Client: The target is a heme-binding protein from Pyrobaculum, with this sequence: MKILDAIRLGVEKAEAMGIRVAIAVVDLRGEVVAVYKMEGAYPFTPQVAYMKARAAAIFRRPTAELAERASQNLPLYLGLTIHADLIFGKGGLPTTEGGVGVSGGTGDQDEEVAREVAKALS

The starting minibinder is: SENERVLQELKKLFDQEKFDEARQGTVEYLNTLPSLQQVVDFVLLALVTSDDDDFYFIIIKGAKQFIDELKRKGLINN

Folding the sequences together gives this model.
């Protein structure tokens, strides 16, 4: 199973980094395909991972890039977070079939895990 | 600033894993602000100063609760 294998590789990367994360994979419409929460990650981390994956899938950009662009119109971004369930925090990456989102570490750590998952999905 | 001081206090609650208290503390602080613009300013400050998306998410949950309450009371439109 390609998606489950990709998530396992992401979990292995997070373990090697000493962090506990949630990993979300969504389709091109931003709808959930799979979500996994590592033991020890916060209870709401899957929701944050999902919102990052959704943002990357819908806008076809890394969330780090979306965050940079959002700095030029913060009220619009706030509206997107509140009304469309989008978080532009680092750790979201687009994939051919949708998007990946990771949360639970620092932004850089989350993005490293997301890169591992996205690579396995490509 | 007062926004920065409050964010630091909420972050301490969050770091102690007192998530409901951090969310509710956000709601309580937003209720003290005299305008929706100041509410937006506070939430945007949390967004630009935090490298912790989980903390930001808790602040957003508090902000959504505050906004939903205003809508329920008829003080703002949907």
């Amino acid at each position: 199973m390609k998606i489950l294998d990709a998530i396992r590789l992401g979990v292995e990367k997070a373990e090697a980094m000493g962090i506990r994360v949630a990993i979300a994979v969504v389709d091109l419409r931003g709808e959930v395909v799979a979500v996994y929460k590592m033991e020890g990650a916060y209870p709401f981390t899957p929701q944050v991972a999902y919102m990052k994956a959704r943002a990357a899938a819908i806008f076809r950009r890394p969330t780090a890039e979306l965050a940079e662009r959002a700095s030029q119109n913060l009220p619009l971004y706030l509206g997107l977070t509140i009304h469309a369930d989008l978080i532009f925090g680092k750790g979201g990456l687009p994939t051919t079939e949708g998007g990946v989102g990771v949360s639970g570490g620092t932004g850089d750590q989350d993005e490293e895990v997301a890169r591992e998952v996205a690579k396995a999905l490509s | 600033s007062e926004n920065e001081r409050v964010l630091q206090e909420l972050k301490k609650l969050f770091d102690q894993e007192k998530f409901d208290e951090a969310r509710q503390g956000t709601v309580e602080y937003l209720n003290t602000l005299p305008s929706l613009q100041q509410v937006v300013d506070f939430v945007l400050l949390a967004l630009v100063t935090s490298d912790d998306d989980d903390f930001y998410f808790i602040i957003i949950k508090g902000a959504k609760q505050f906004i939903d309450e205003l809508k329920r009371k008829g003080l703002i439109n949907n």

Consultant: Structures and outcomes here are computed rather than measured, with each swap's effect inferred from how a structure prediction model rates the interface.

Client: The first trial is I58L, in the binder's fourth helix. What does it do?

Consultant: The predicted effect is neutral, so the starting design remains the incumbent, the best design so far. Ile58 rests against the target's Phe44, while leucine only grazes that ring. Moving the branch point of this hydrophobic side chain seems to be tolerated.

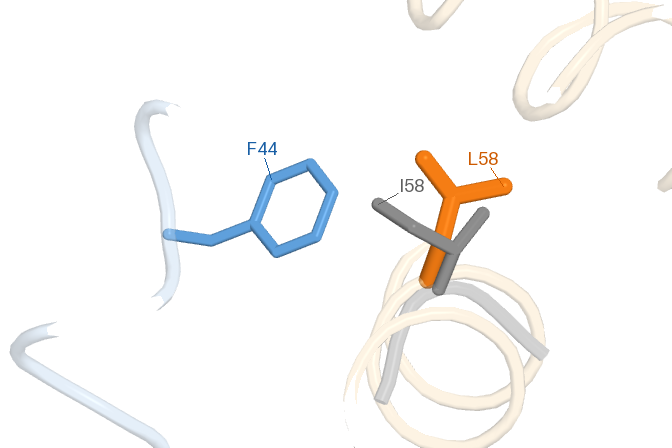
I58L beside target Phe44, with the old side chain in gray, the new one in orange and the target in blue. Here and below, any dashes link polar atoms that lie close in one sampled model; the description keeps to bonds found in a majority of the models.

Client: What about F19Q, in the second helix?

Consultant: It underperforms badly in silico. The binder's Phe19 lies against two target aromatics, Tyr42 and Phe44, and with glutamine the binder cannot be placed reliably. A flexible polar amide is probably a poor substitute for a broad nonpolar ring.

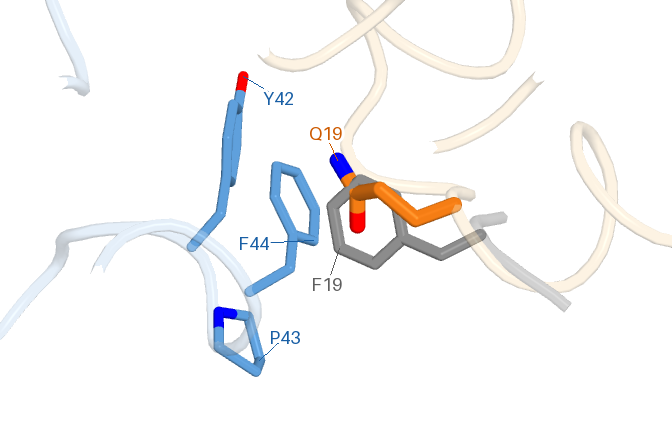
F19Q with target Tyr42, Pro43 and Phe44.

Client: How does D54R, in the fourth helix, fare?

Consultant: It is inferior by the score. The binder's Asp54 sits against target Tyr42 and Phe44 and hydrogen-bonds to target Ser103. Arginine is much longer and cannot accept hydrogen bonds as a carboxylate does, which may matter, though its own contacts are uncertain.

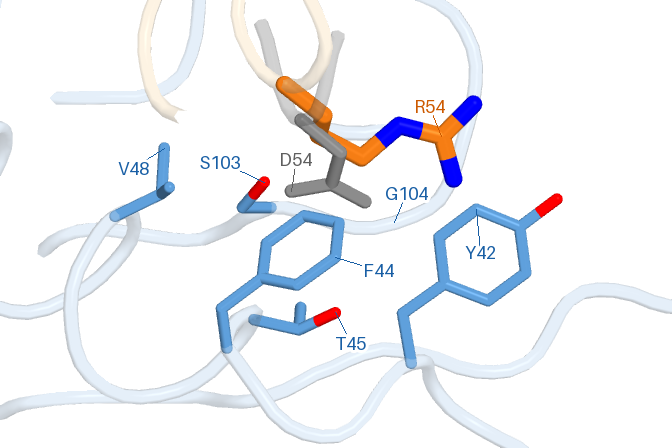
D54R with target residues including Tyr42, Phe44 and Ser103.

Client: And I60H, further along that helix?

Consultant: The predicted effect is negative. Ile60 leans on the target's Thr81, whereas the histidine variant has no dependable placement. A polar ring may suit this spot less well than an aliphatic side chain.

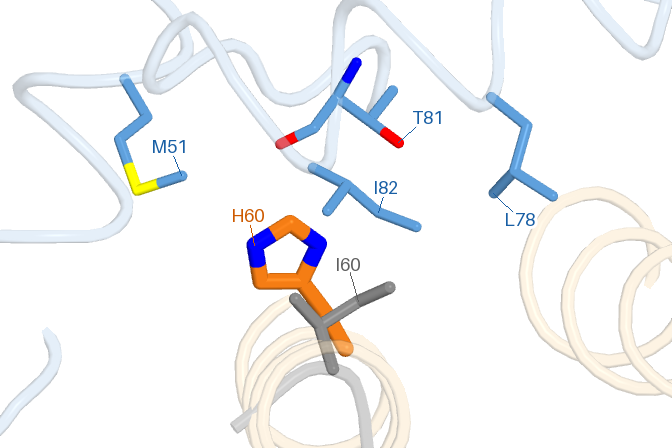
I60H among target Met51, Leu78, Thr81 and Ile82.

Client: Back at binder position 58, what happens with I58T?

Consultant: It underperforms the incumbent in silico, and the modelled complex becomes uncertain. Threonine keeps isoleucine's branching but is smaller and carries a hydroxyl. Since leucine is tolerated, the likely preference next to target Phe44 is for nonpolar bulk.

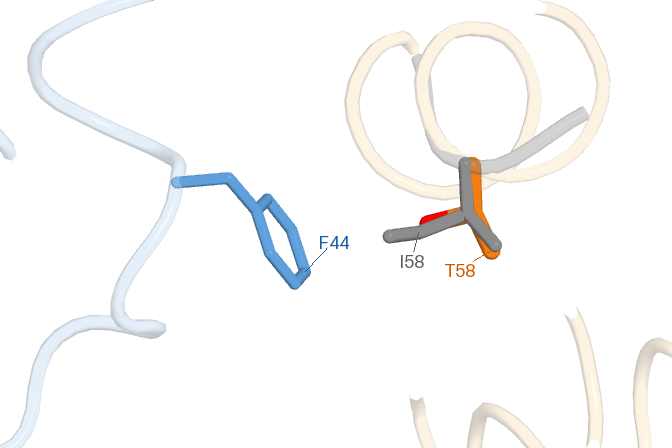
I58T next to target Phe44.

Client: What does F57S, one residue earlier, do?

Consultant: Its predicted effect is strongly negative. The binder's Phe57 nestles among target Phe44, Gln47, Val48, Met51 and Ile87, a mostly hydrophobic patch. Small, polar serine could cover little of that surface, which may be why no trustworthy arrangement emerges.

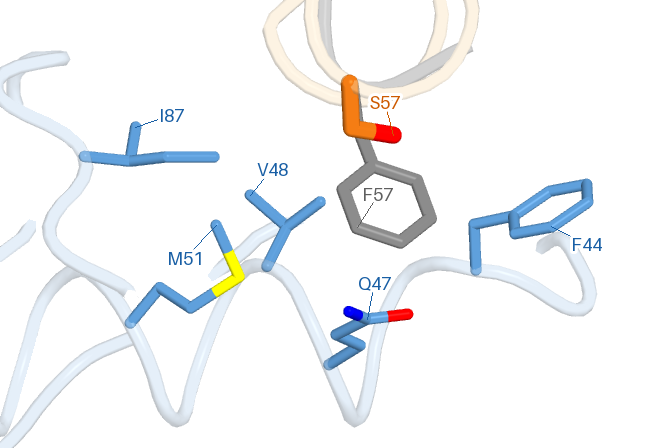
F57S with target Phe44, Gln47, Val48, Met51 and Ile87.

Client: How does D54T compare with the incumbent?

Consultant: It is far inferior by the score, with no reliable docking to inspect. Threonine is compact and can hydrogen-bond, yet it apparently cannot replace the carboxylate beside target Ser103. Excess length, the obvious suspect with arginine, therefore cannot be the whole story here.

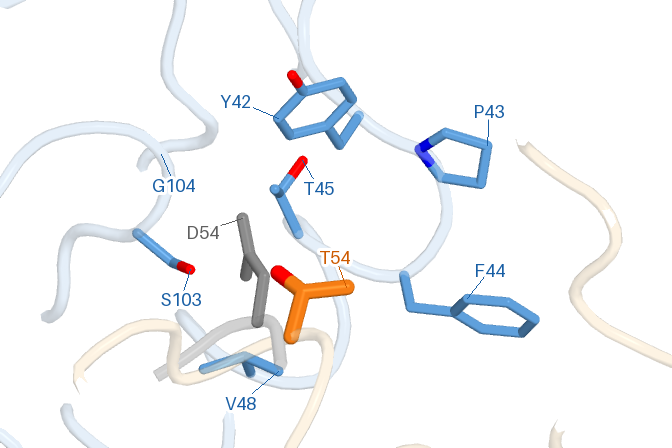
D54T with target residues including Tyr42, Phe44, Thr45 and Ser103.

Client: What about K64F, later in the fourth helix?

Consultant: This swap underperforms in silico. Lys64 lies along the target's Ile82 and forms a salt bridge with its Asp85. Phenylalanine offers nonpolar surface but no charge, so losing that pairing is a plausible cost, although the new geometry is too uncertain to confirm it.

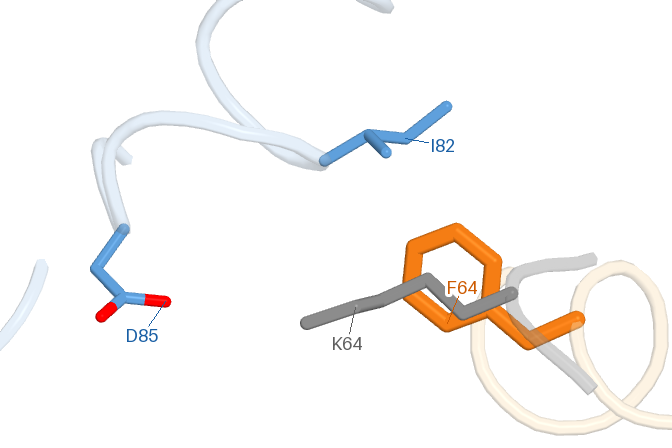
K64F near target Ile82 and Asp85.

Client: And the trial with F57A?

Consultant: The predicted effect is again strongly negative. The ring that spanned the target patch around Val48 and Met51 is gone, and the binder's placement is unresolved. Because nonpolar alanine suffers as serine does, lost volume is a better explanation than added polarity.

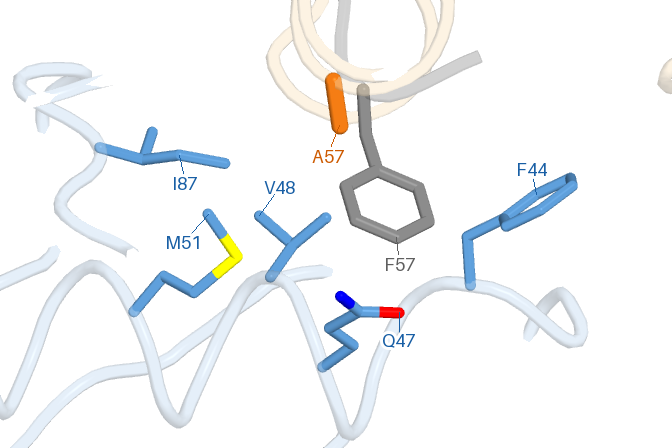
F57A with target Phe44, Gln47, Val48, Met51 and Ile87.

Client: What happens with D53S, near the start of the fourth helix?

Consultant: It outperforms the starting design by a wide margin in silico and becomes the incumbent. Asp53 touches target Lys52 and Gly89 and forms a salt bridge with the lysine, but it also sits near the like charge of target Asp110. Ser53 keeps a link to Lys52 through a hydrogen bond while presumably relieving that repulsion. A salt bridge has to be judged together with the charges around it.

Contacts shift elsewhere too. Binder Val40 now meets target Leu74 and Pro75, and binder Val43 also reaches Leu74. Binder Leu47 leaves target Tyr77, and binder Tyr56 loses its hydrogen bond to target Thr81. This repacking may contribute to the gain.

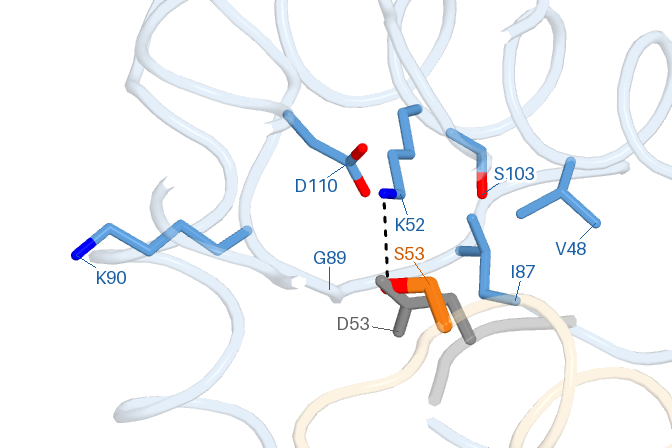
D53S with target residues including Lys52, Gly89 and Asp110.

Client: With Ser53 carried forward, what does N31K in the second helix do?

Consultant: It is about level by the score, so the incumbent stays. Neither asparagine nor lysine makes lasting contact with the target from here, which probably explains why the added charge matters so little.

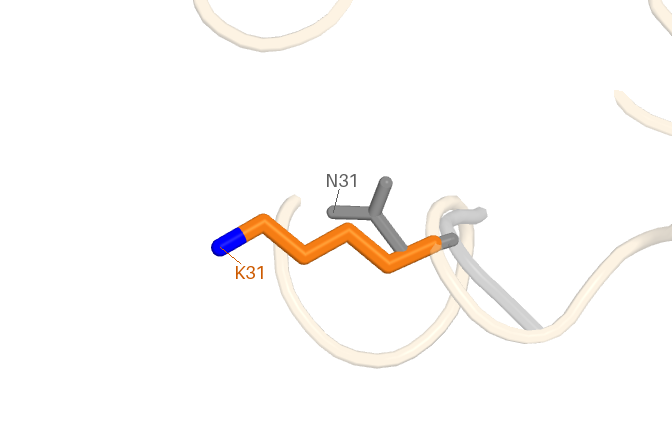
N31K, with no target residue close enough to be drawn.

Client: How does F19Y fare?

Consultant: It is far inferior by the score. Tyrosine keeps the contact with target Phe44 but trades target Tyr42 for Pro43. Binder Glu17 also loses touch with Tyr42, while binder Asp54 gives up its packing and hydrogen bond with target Thr45 and gains a bond to the backbone of target Gly104. One extra hydroxyl seems enough to disturb the neighborhood, so being aromatic is not sufficient.

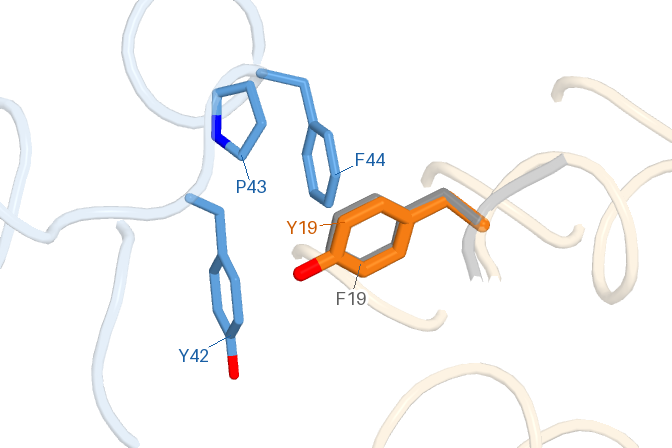
F19Y against target Tyr42, Pro43 and Phe44.

Client: What is the result for S53I?

Consultant: The predicted effect is large and negative, and the complex has no well-defined arrangement. Isoleucine's side chain cannot make serine's hydrogen bond to target Lys52, and it brings greasy bulk to a charged area. Serine's advantage thus seems to involve small size or polarity as well as neutrality.

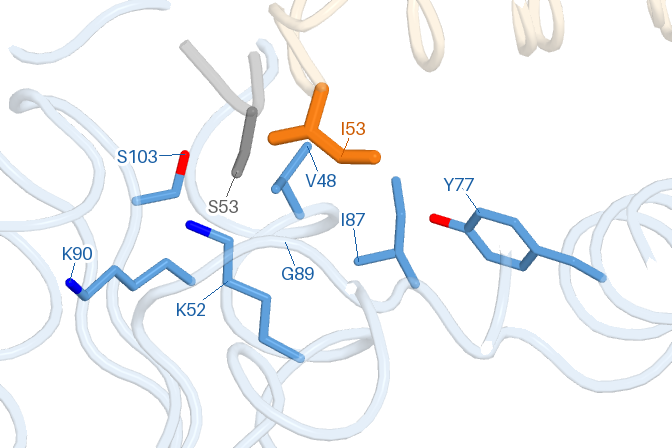
S53I with target residues including Val48, Lys52, Gly89 and Lys90.

Client: And D54F, next door?

Consultant: It underperforms heavily in silico. In the incumbent, Asp54 fits against target Tyr42, Phe44 and Thr45, with hydrogen bonds to Thr45 and Ser103. A phenyl ring can make neither bond, and the variant cannot be positioned with confidence. Taken with arginine and threonine, this suggests a specific need for a short carboxylate.

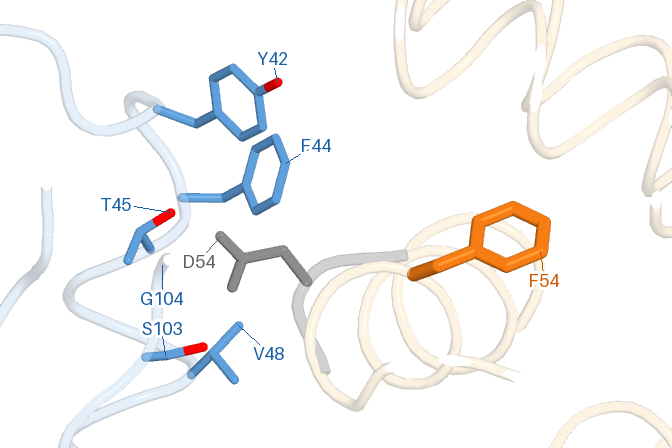
D54F laid onto the earlier design's pose, with target residues including Tyr42, Phe44, Thr45 and Ser103.

Client: What about Y56G, also in the fourth helix?

Consultant: By the score, it is much inferior. The incumbent's Tyr56 rests on target Ile87, while glycine makes no steady contact. In the binder's third helix, Val40 and Val43 lose target Leu74, and Leu44 loses target Ser71. The ring may help seat that neighboring helix, and glycine may also loosen its own.

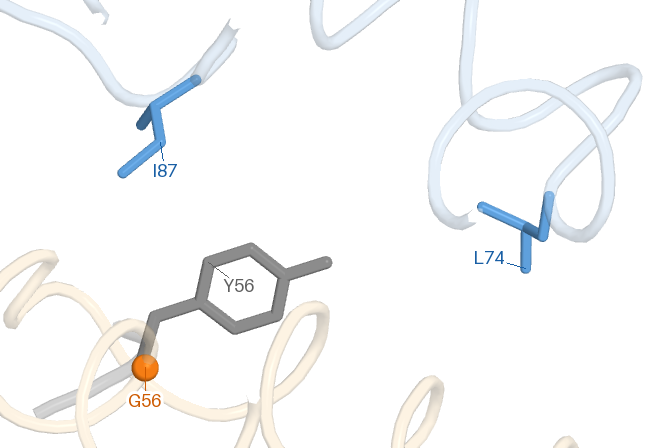
Y56G with target Leu74 and Ile87.

Client: How does Y56I do at the same position?

Consultant: Its predicted effect is strongly negative too. Isoleucine also lacks a steady target contact, and the third helix changes partners. Binder Val40 and Val43 lose target Leu74, and Val40 loses target Pro75. Meanwhile binder Leu44 and Leu47 pick up target Leu78, and binder Val48 meets Leu74. These new contacts evidently do not compensate, and the missing tyrosine explains both swaps better than glycine's flexibility does.

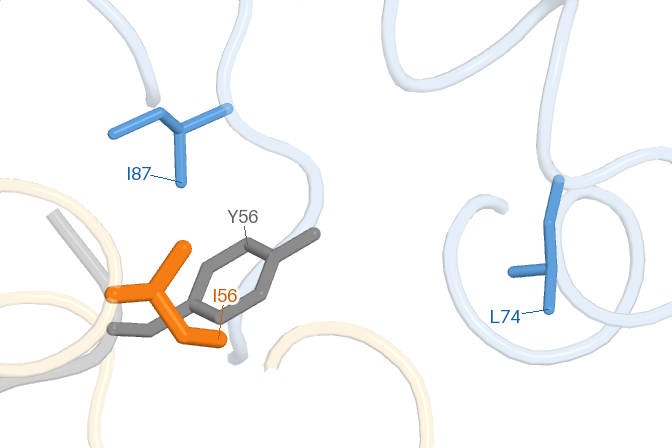
Y56I with target Leu74 and Ile87.

Client: What does V40Y, in the third helix, do?

Consultant: It is superior by the score and becomes the incumbent. Val40 touches target Leu74 and Pro75, whereas Tyr40 lies against Pro75 and Leu78. Binder Leu44 also loses its contact with Leu74. The larger ring may cover this hydrophobic stretch of target helix better, although the contacts alone do not clearly explain the gain.

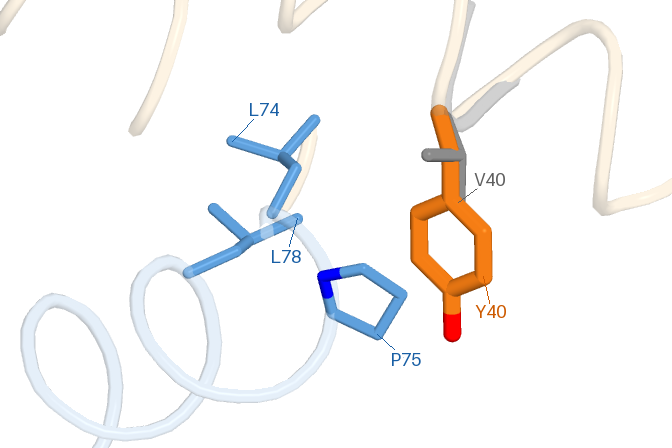
V40Y with target Leu74, Pro75 and Leu78.

Client: Which design ranks highest overall?

Consultant: The one carrying D53S and V40Y. It far outperforms the start in silico, and its interface is predicted with confidence.

Its sequence is: SENERVLQELKKLFDQEKFDEARQGTVEYLNTLPSLQQVYDFVLLALVTSDDSDFYFIIIKGAKQFIDELKRKGLINN

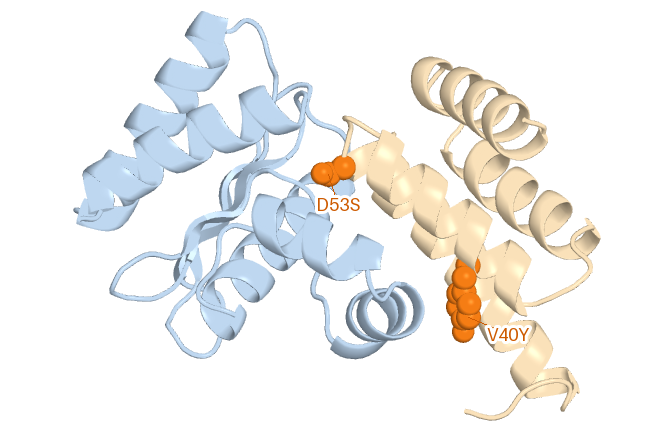
The whole final complex, with the target in pale blue, the binder in pale orange and the side chains changed by D53S and V40Y as orange spheres.

Client: So what does this target want from a binder?

Consultant: The predictions favor a nonpolar core with carefully matched polar residues beside it. On the binder, that means Phe57 filling the patch around target Phe44, Val48, Met51 and Ile87, and Phe19 against target Tyr42 and Phe44. Binder position 58 takes isoleucine or leucine. Binder Phe14 and Glu17 also touch this region, but no swap tests them.

Toward the target's helical stretch from Leu74 to Ile82, the favored binder residues are tyrosine over valine at 40, isoleucine over histidine at 60 and lysine over phenylalanine at 64. That lysine still touches target Ile82 in the final model, though without its earlier salt bridge. Binder Tyr56, resting on target Ile87, appears to support the third helix's packing.

The adjacent polar positions have different needs. Binder position 53 does best with small, neutral serine, which hydrogen-bonds to target Lys52, while position 54 favors aspartate, bonded to target Thr45 and Ser103.

The predictions argue against negative charge or hydrophobic bulk at binder position 53, replacing Asp54, removing the rings at 56 or 57, and adding polar groups at 19, 58 or 60, even a single hydroxyl on Phe19.